A nanobody against an SMI1/KNR4 family protein

A tryptophan, the largest of the amino acids, sits on a helix at the site we are looking at today. Around it are other aromatic side chains, a pair of prolines and loops rich in acidic residues. The target is an SMI1/KNR4 family protein, possibly just one domain of it, and the binder is a nanobody of 116 residues.

Target sequence: MGGDCWTHTGPYEPDLAAAFRRAQEEQLSEDDHGFPGRTVEELWRDPDWHEYVFTGGTATVLDQPEMIDATDSDDGPFMRPLTDEEIRAWAPDGRPAHADWDAALDSGRLDFPSRSQGRCTVLYADGEPALIGYWGVTSD

Starting nanobody: EVQLVESGGGLVQAGGSLRLSCAASGSISSILEMGWYRQAPGKQRVVVASILGRSLIYYSNSVKGRFTISRDNAKNTVYLQMNSLKPEDTAVYYCWLLDFDLTDYWGQGTQVTVSS

In silico complex, binder last:
Amino acid sequence: MGGDCWTHTGPYEPDLAAAFRRAQEEQLSEDDHGFPGRTVEELWRDPDWHEYVFTGGTATVLDQPEMIDATDSDDGPFMRPLTDEEIRAWAPDGRPAHADWDAALDSGRLDFPSRSQGRCTVLYADGEPALIGYWGVTSD
Amino acid sequence: EVQLVESGGGLVQAGGSLRLSCAASGSISSILEMGWYRQAPGKQRVVVASILGRSLIYYSNSVKGRFTISRDNAKNTVYLQMNSLKPEDTAVYYCWLLDFDLTDYWGQGTQVTVSS
């Protein structure tokens, strides 16, 4: 029984960790998953939220508690931006458009991560950063 | 399995400081959270401080501003710097680790005694 793959796009900000937190807050405002009145930080301190996410997941950016550095070792349930090397493996100019990202995921040239993990990358329009693409796999 | 080894407890006068450490060893999968609980005589074990992920830190209100939790991810070690200790901090302090499978592990505990 595998996890569910998901994707999401959100607005670009130069501070990717801040962009991620805002994407989480927006998602929580749209669907609180039965945890009303909580901030994202409060959710992640709630053991019931741990169980909800790690026995099923939301299939959204809410599934990771925190963004880590692109170069950190990738052994936990975190949102990690791709390194430049990882981006260039499927987007040789290092500036993928939204359509390039969609195609890379569909073809398998860009992999989904392990269960509970998330990834993100900046997506470009007309040579400028425009969006952040997020993707991941639920725990089940 | 995972083993947690605490050190650094002891007897200290009020206003003093202690530093606890806890090293995790064994078959460690991904760590979701590490931290410290304490249990005073006749009381329930309660959370003192924890780190979820790499940097999401929690402190109970009774220790906020006096205790500092930190983690060395390379060594799977968590520390608790305890400053401005009060007699009310007297307890057995337990290291705690929650892994990705939501299995938790506990140390054997280290006694902290704060005298007036």

The structures and outcomes that follow are all predictions from a model, and none has been checked by experiment. Residues are numbered sequentially along each chain, without an antibody numbering scheme.

The tryptophan is the target's W44. Its R45, H50, E51 and F54 are also helical, while P65, E66 and the stretch from D72 to F78 lie in loops. The nanobody meets them with its three binding loops, CDR1, CDR2 and CDR3. Every change is made in the nanobody, and each trial is compared with the best design so far, which we call the working design.

Trial 1. We begin with L32→V/Y58→I, and the modelled interaction gets weaker. In the starting design, L32 of CDR1 rests against the target's H50 and F54, and Y58 of CDR2 lies against the target's R45. Valine has less reach than leucine, and isoleucine lacks a flat ring to lay along an arginine. Either loss could matter, but the model cannot place the variant with confidence, so we have no new contacts to inspect.

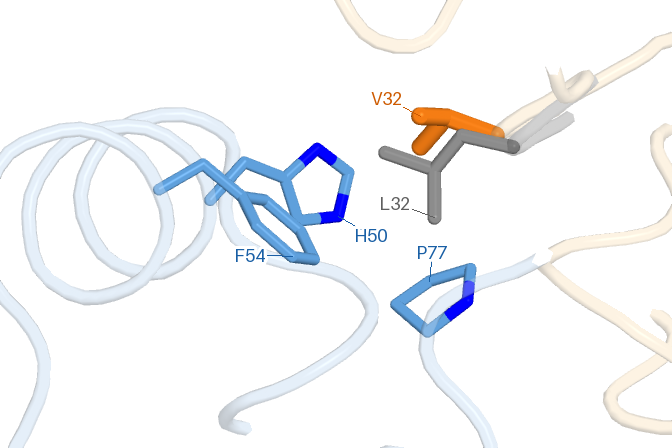
L32→V near the target's H50, F54 and P77, with the variant laid onto the earlier pose; in the close-ups, old side chains are gray, new ones orange and target residues blue. In every panel, a dashed line is a polar contact in that particular model; the text counts only contacts that most of the models share.

Trial 2. L56→D/F100→L is expected to hurt a great deal, and it leaves no reliable pose. L56 of CDR2 packs against the target's P65 and E66, so an aspartate there would put a negative charge beside a glutamate. F100 of CDR3 covers the target's F54, G76 and P77. Leucine keeps that position nonpolar but alters its shape. Charge repulsion is a plausible cause, though we cannot separate the two changes.

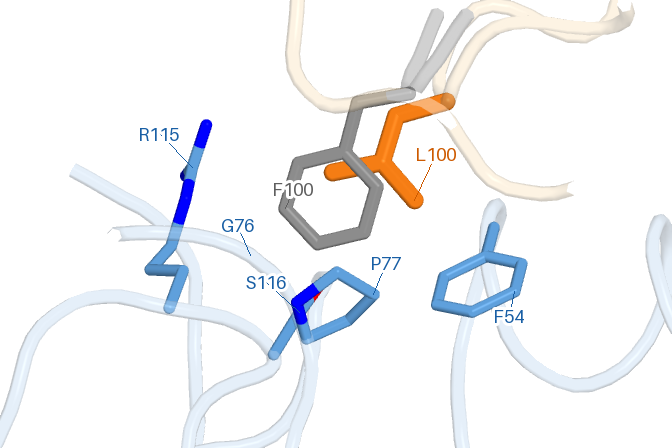
F100→L, with the target's F54, G76, P77 and R115.

Trial 3. With S55→G/L102→G, the complex is predicted to be strongly destabilized. S55 of CDR2 hydrogen bonds to the target's E66 through both backbone and side chain, while L102 of CDR3 lies across the target's H50, E51 and F54. Glycine removes both side chains and makes the loops more flexible, which may be why no convincing pose emerges.

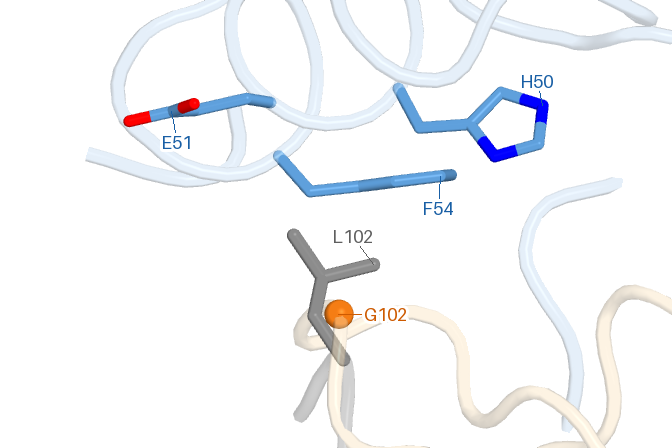
L102→G beside the target's H50, E51 and F54.

Trial 4. Next comes L52→M/S55→Q, which is expected to hurt. L52 of CDR2 is the residue that leans on the target's W44, and methionine offers that ring a longer, more flexible partner. Glutamine can still donate a hydrogen bond, but may overshoot the target's E66 where serine just reaches it. The pose is uncertain, so these remain inferences, and we still hold the starting design.

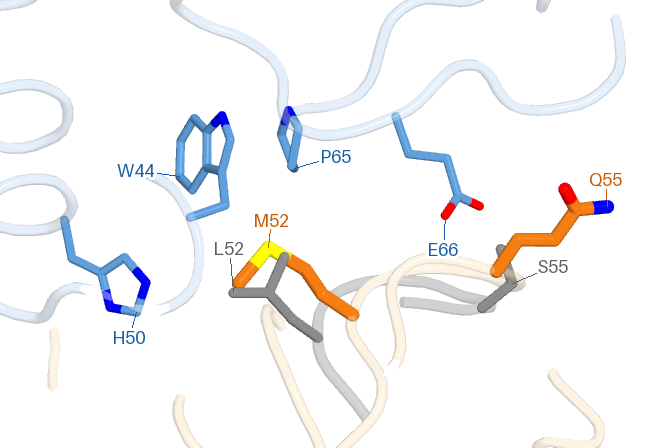
L52→M/S55→Q among the target's W44, H50, P65 and E66.

Trial 5. S30→D/R54→E makes the modelled interaction much weaker, with no dependable pose. S30 of CDR1 hydrogen bonds to the backbone of the target's D75. R54 of CDR2 forms a salt bridge with that same aspartate, packs on the target's F78, and hydrogen bonds to its E66 and the backbone of its S73. The changes aim new negative charge at an already acidic loop, so repulsion is the likely explanation.

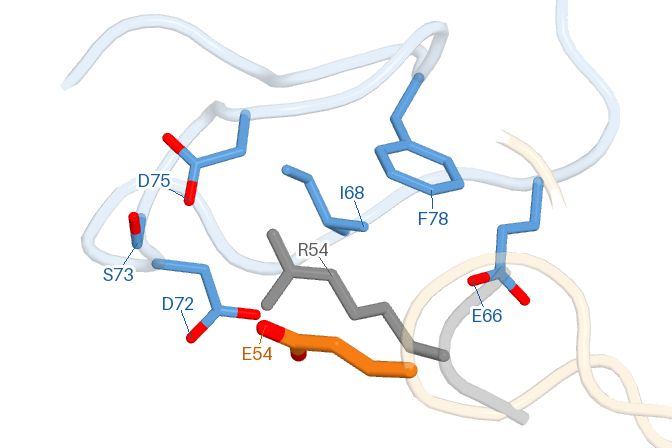
R54→E, with the target's E66, S73, D75 and F78.

Trial 6. L52→V/R54→Y is predicted to stabilize the complex. V52, though smaller, still packs on the target's W44. Y54 gives up the links to the target's D75 and S73, but keeps the backbone hydrogen bond to E66 and the contact with F78. It also gains packing on the target's I68 and a hydrogen bond to D74. So an acidic loop need not be met with a positive charge: a ring with a polar tip can serve both its nonpolar and its acidic residues. The credit belongs to the pair, and both changes enter the working design.

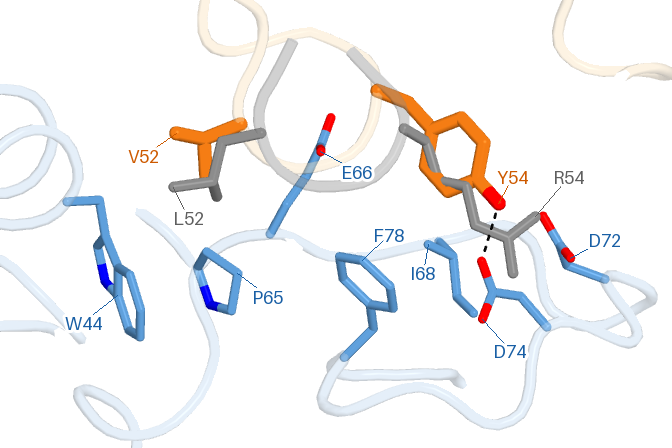
R54→Y/L52→V, with the target's W44, E66, I68, D74 and F78.

Trial 7. Now take I31→V/G53→S, for which the modelled interaction gets far weaker. I31 of CDR1 only grazes the target's F78, and G53 of CDR2 makes just faint contact with the target's E66 and F78. Such light contacts do not explain the result, and the variant has no trustworthy pose. Perhaps these residues shape their loops, or glycine occupies a spot with no room for a side chain.

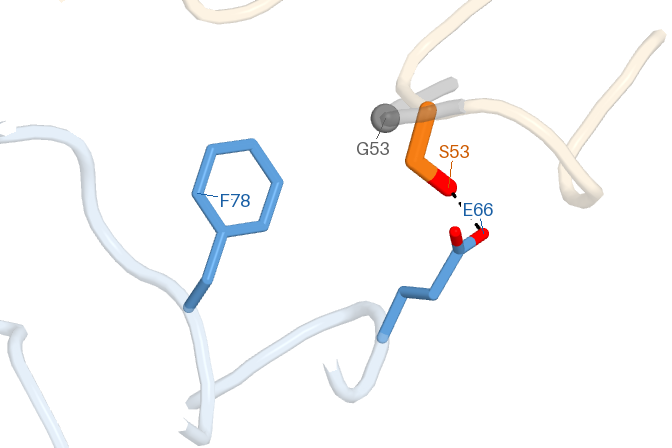
G53→S next to the target's E66 and F78.

Trial 8. E33→S/F100→L is expected to hurt badly. E33 of CDR1 merely brushes the target's H50, while F100 now packs on the target's F54 and P77. Leucine at position 100 has twice been part of a variant the model cannot dock confidently. That suggests it fits poorly, although each time a second change came with it.

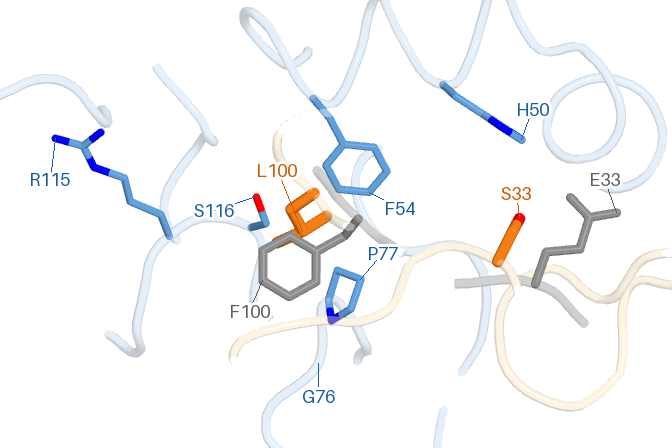
F100→L/E33→S, with the target's H50, F54, G76 and P77.

Trial 9. For S29→G/F100→N, the prediction is a less stable complex. Position 29 in CDR1 has no lasting contact with the target as either serine or glycine. N100 stays against the target's P77 but loses its F54. A small polar amide is a poor partner for an aromatic face, so that lost packing is the most likely cost.

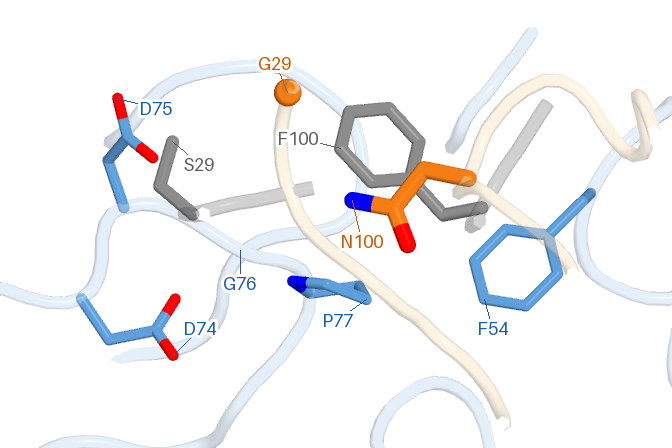
F100→N/S29→G, with the target's F54, D75, G76 and P77.

Trial 10. L32→H/L102→F is predicted to destabilize the complex severely. In the working design, L32 touches the target's W44, H50 and F54, and L102 touches its H50, E51 and F54. The two leucines thus share one helical surface. Rigid rings may crowd that space, and histidine adds polarity too, but there is no firm pose to confirm it.

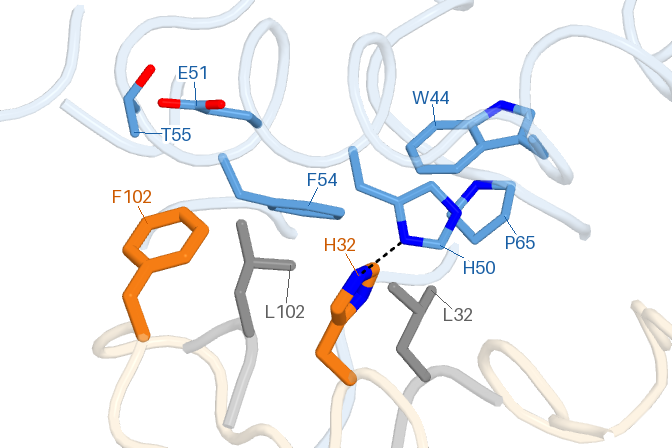
L32→H/L102→F against the target's W44, H50, E51 and F54.

Trial 11. With L56→I/F100→I, the modelled interaction gets much stronger. I56 keeps the leucine's contact with the target's P65 and adds W44. I100 packs on the target's F54 and P77, just as phenylalanine did. Elsewhere, the nanobody's S30 gains a hydrogen bond to the backbone of the target's D75 and packs on G76, while framework residue R71 forms a salt bridge with the target's D74. Isoleucine branches closer to the backbone than leucine does, and that compact shape may let the whole nanobody settle more snugly. We carry both changes forward.

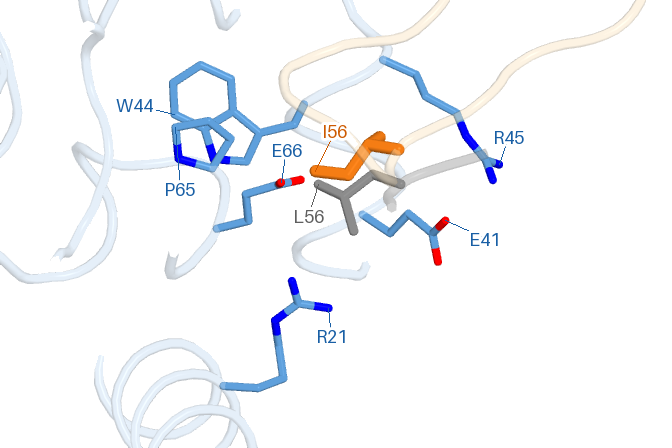
L56→I, with the target's W44, R45, P65 and E66.

Trial 12. S30→G/I57→T is expected to help. G30 loses the serine's hydrogen bond and is left only skimming the target's D75 and G76. T57 in CDR2 keeps the backbone hydrogen bond that isoleucine made to the target's R45. Neither contact accounts for a gain, but the nanobody's D101 in CDR3 now forms a salt bridge with the target's R115, possibly through a small shift of the loops. Both changes join the working design.

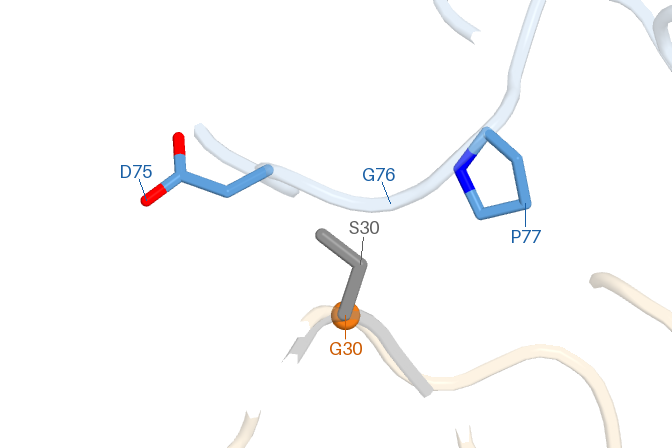
S30→G beside the target's D75, G76 and P77.

Trial 13. E33→T/Y58→D leaves the modelled interaction essentially unchanged. T33 brushes the target's H50 as lightly as glutamate did. Y58 has no stable contact in the working design, whereas D58 packs on the target's R45, and the nanobody's I56 now reaches R45 too. Extra contacts, then, need not bring a predicted benefit. Both positions appear tolerant of these changes, and the working design stays as it is.

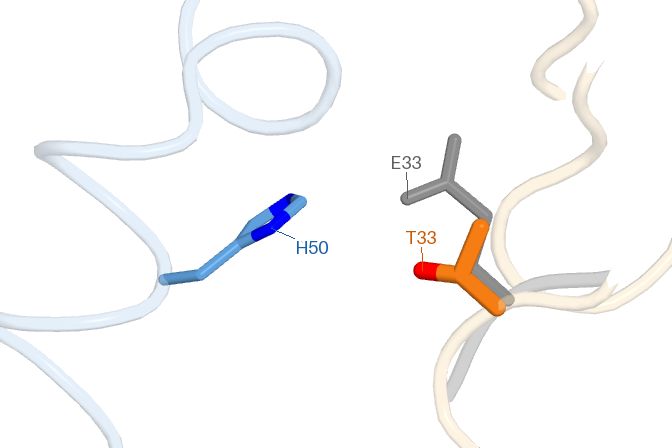
E33→T near the target's H50.

Trial 14. I31→L/V52→Q is predicted to destabilize the complex greatly, and the pose becomes unreliable. I31 lies lightly along the target's G76, P77 and F78, while V52 packs on its W44 and P65. Glutamine would push a longer, polar side chain into that nonpolar spot, which seems the clearer problem. The altered branching at position 31 could contribute as well.

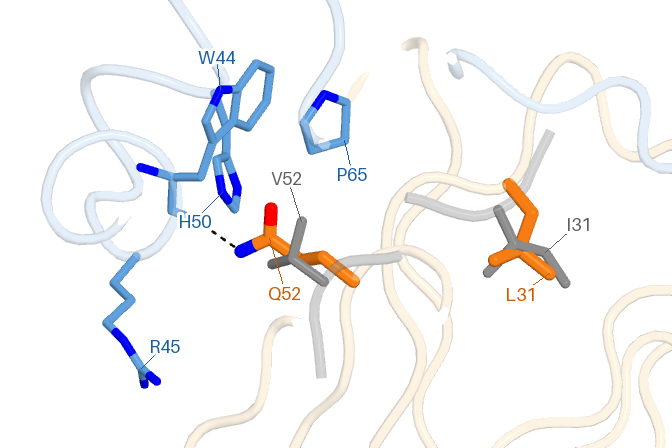
V52→Q/I31→L, with the target's W44, R45, H50 and P65.

Trial 15. After V52→I/I100→F, the modelled interaction is far weaker. I52 still packs on the target's W44 and P65, but F100 touches P77 without reaching the target's F54. Notice what happens at a residue we have not changed: the nanobody's Y54 loses the target's D74 and F78, and hydrogen bonds to D72 instead. The added bulk at one or both positions may shift the nanobody enough to unseat that tyrosine.

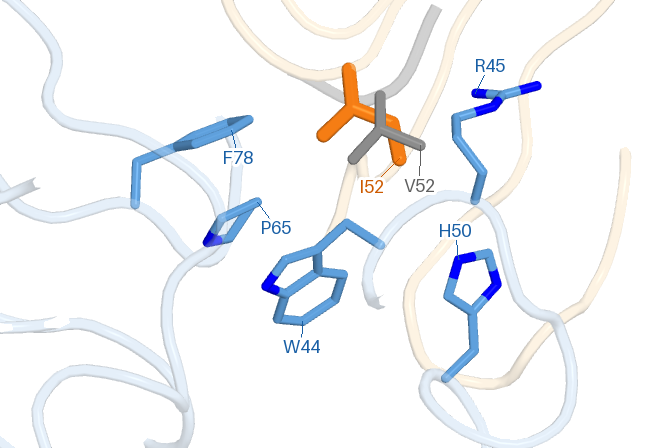
V52→I, with the target's W44, H50, P65 and F78.

Trial 16. I31→K/L32→S is expected to hurt considerably. Lysine puts a charge where I31 grazes the target's G76, P77 and F78. Serine is too small and polar to replace the packing of L32 on the target's W44, H50 and F54. CDR1 probably loses its nonpolar footing, though the model offers no secure pose to show it.

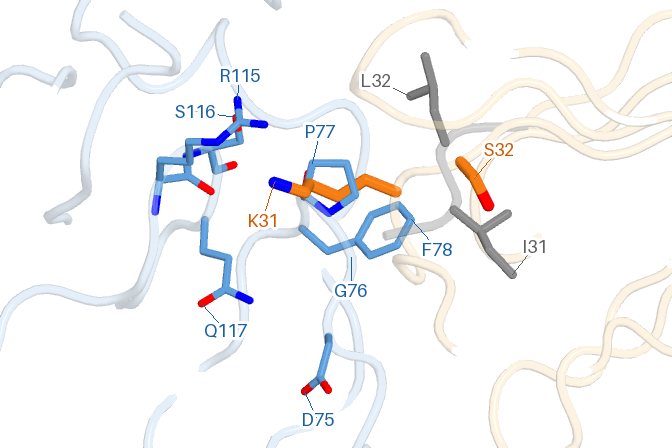
I31→K/L32→S, with the variant laid onto the earlier pose, near the target's G76, P77, F78 and R115.

The best design overall is the one from trial 12, carrying S30→G/L52→V/R54→Y/L56→I/I57→T/F100→I. Its interface is modelled with confidence, and its predicted interaction is far stronger than that of the starting nanobody.

Final nanobody: EVQLVESGGGLVQAGGSLRLSCAASGSISGILEMGWYRQAPGKQRVVVASIVGYSITYYSNSVKGRFTISRDNAKNTVYLQMNSLKPEDTAVYYCWLLDIDLTDYWGQGTQVTVSS

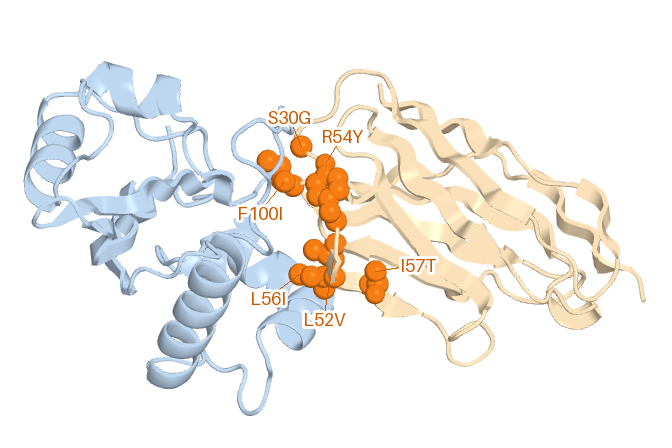
The whole final complex, with the target in pale blue, the nanobody in pale orange and the side chains that differ from the start as orange spheres.

So what does this target want? On its nonpolar surface, the predictions favor aliphatic side chains of closely matched size. The nanobody's V52 and I56 cover the target's W44 and P65, its L32 and L102 share the target's H50 and F54, and its I100 spans the target's F54 and P77.

Around that core, the predictions favor well-placed polar partners. The nanobody's Y54 lays a ring on the target's I68 and F78 and hydrogen bonds to D74, and the small S55 engages the target's E66. The backbone of T57 holds the target's R45, and D101 pairs with the target's R115. From the framework, R71 and N73 meet the target's D74 and D72.

The predictions argue against acidic side chains at nanobody positions 30, 54 and 56, polar ones at 32, 52 and 100, and rings or much smaller residues in place of L32 and L102. They also favor leaving I31 and G53 alone, despite their faint contacts. Because every trial makes two changes, these preferences are inferred from pairs, but they point toward compact nonpolar packing in the middle and no added negative charge facing the target's acidic loops.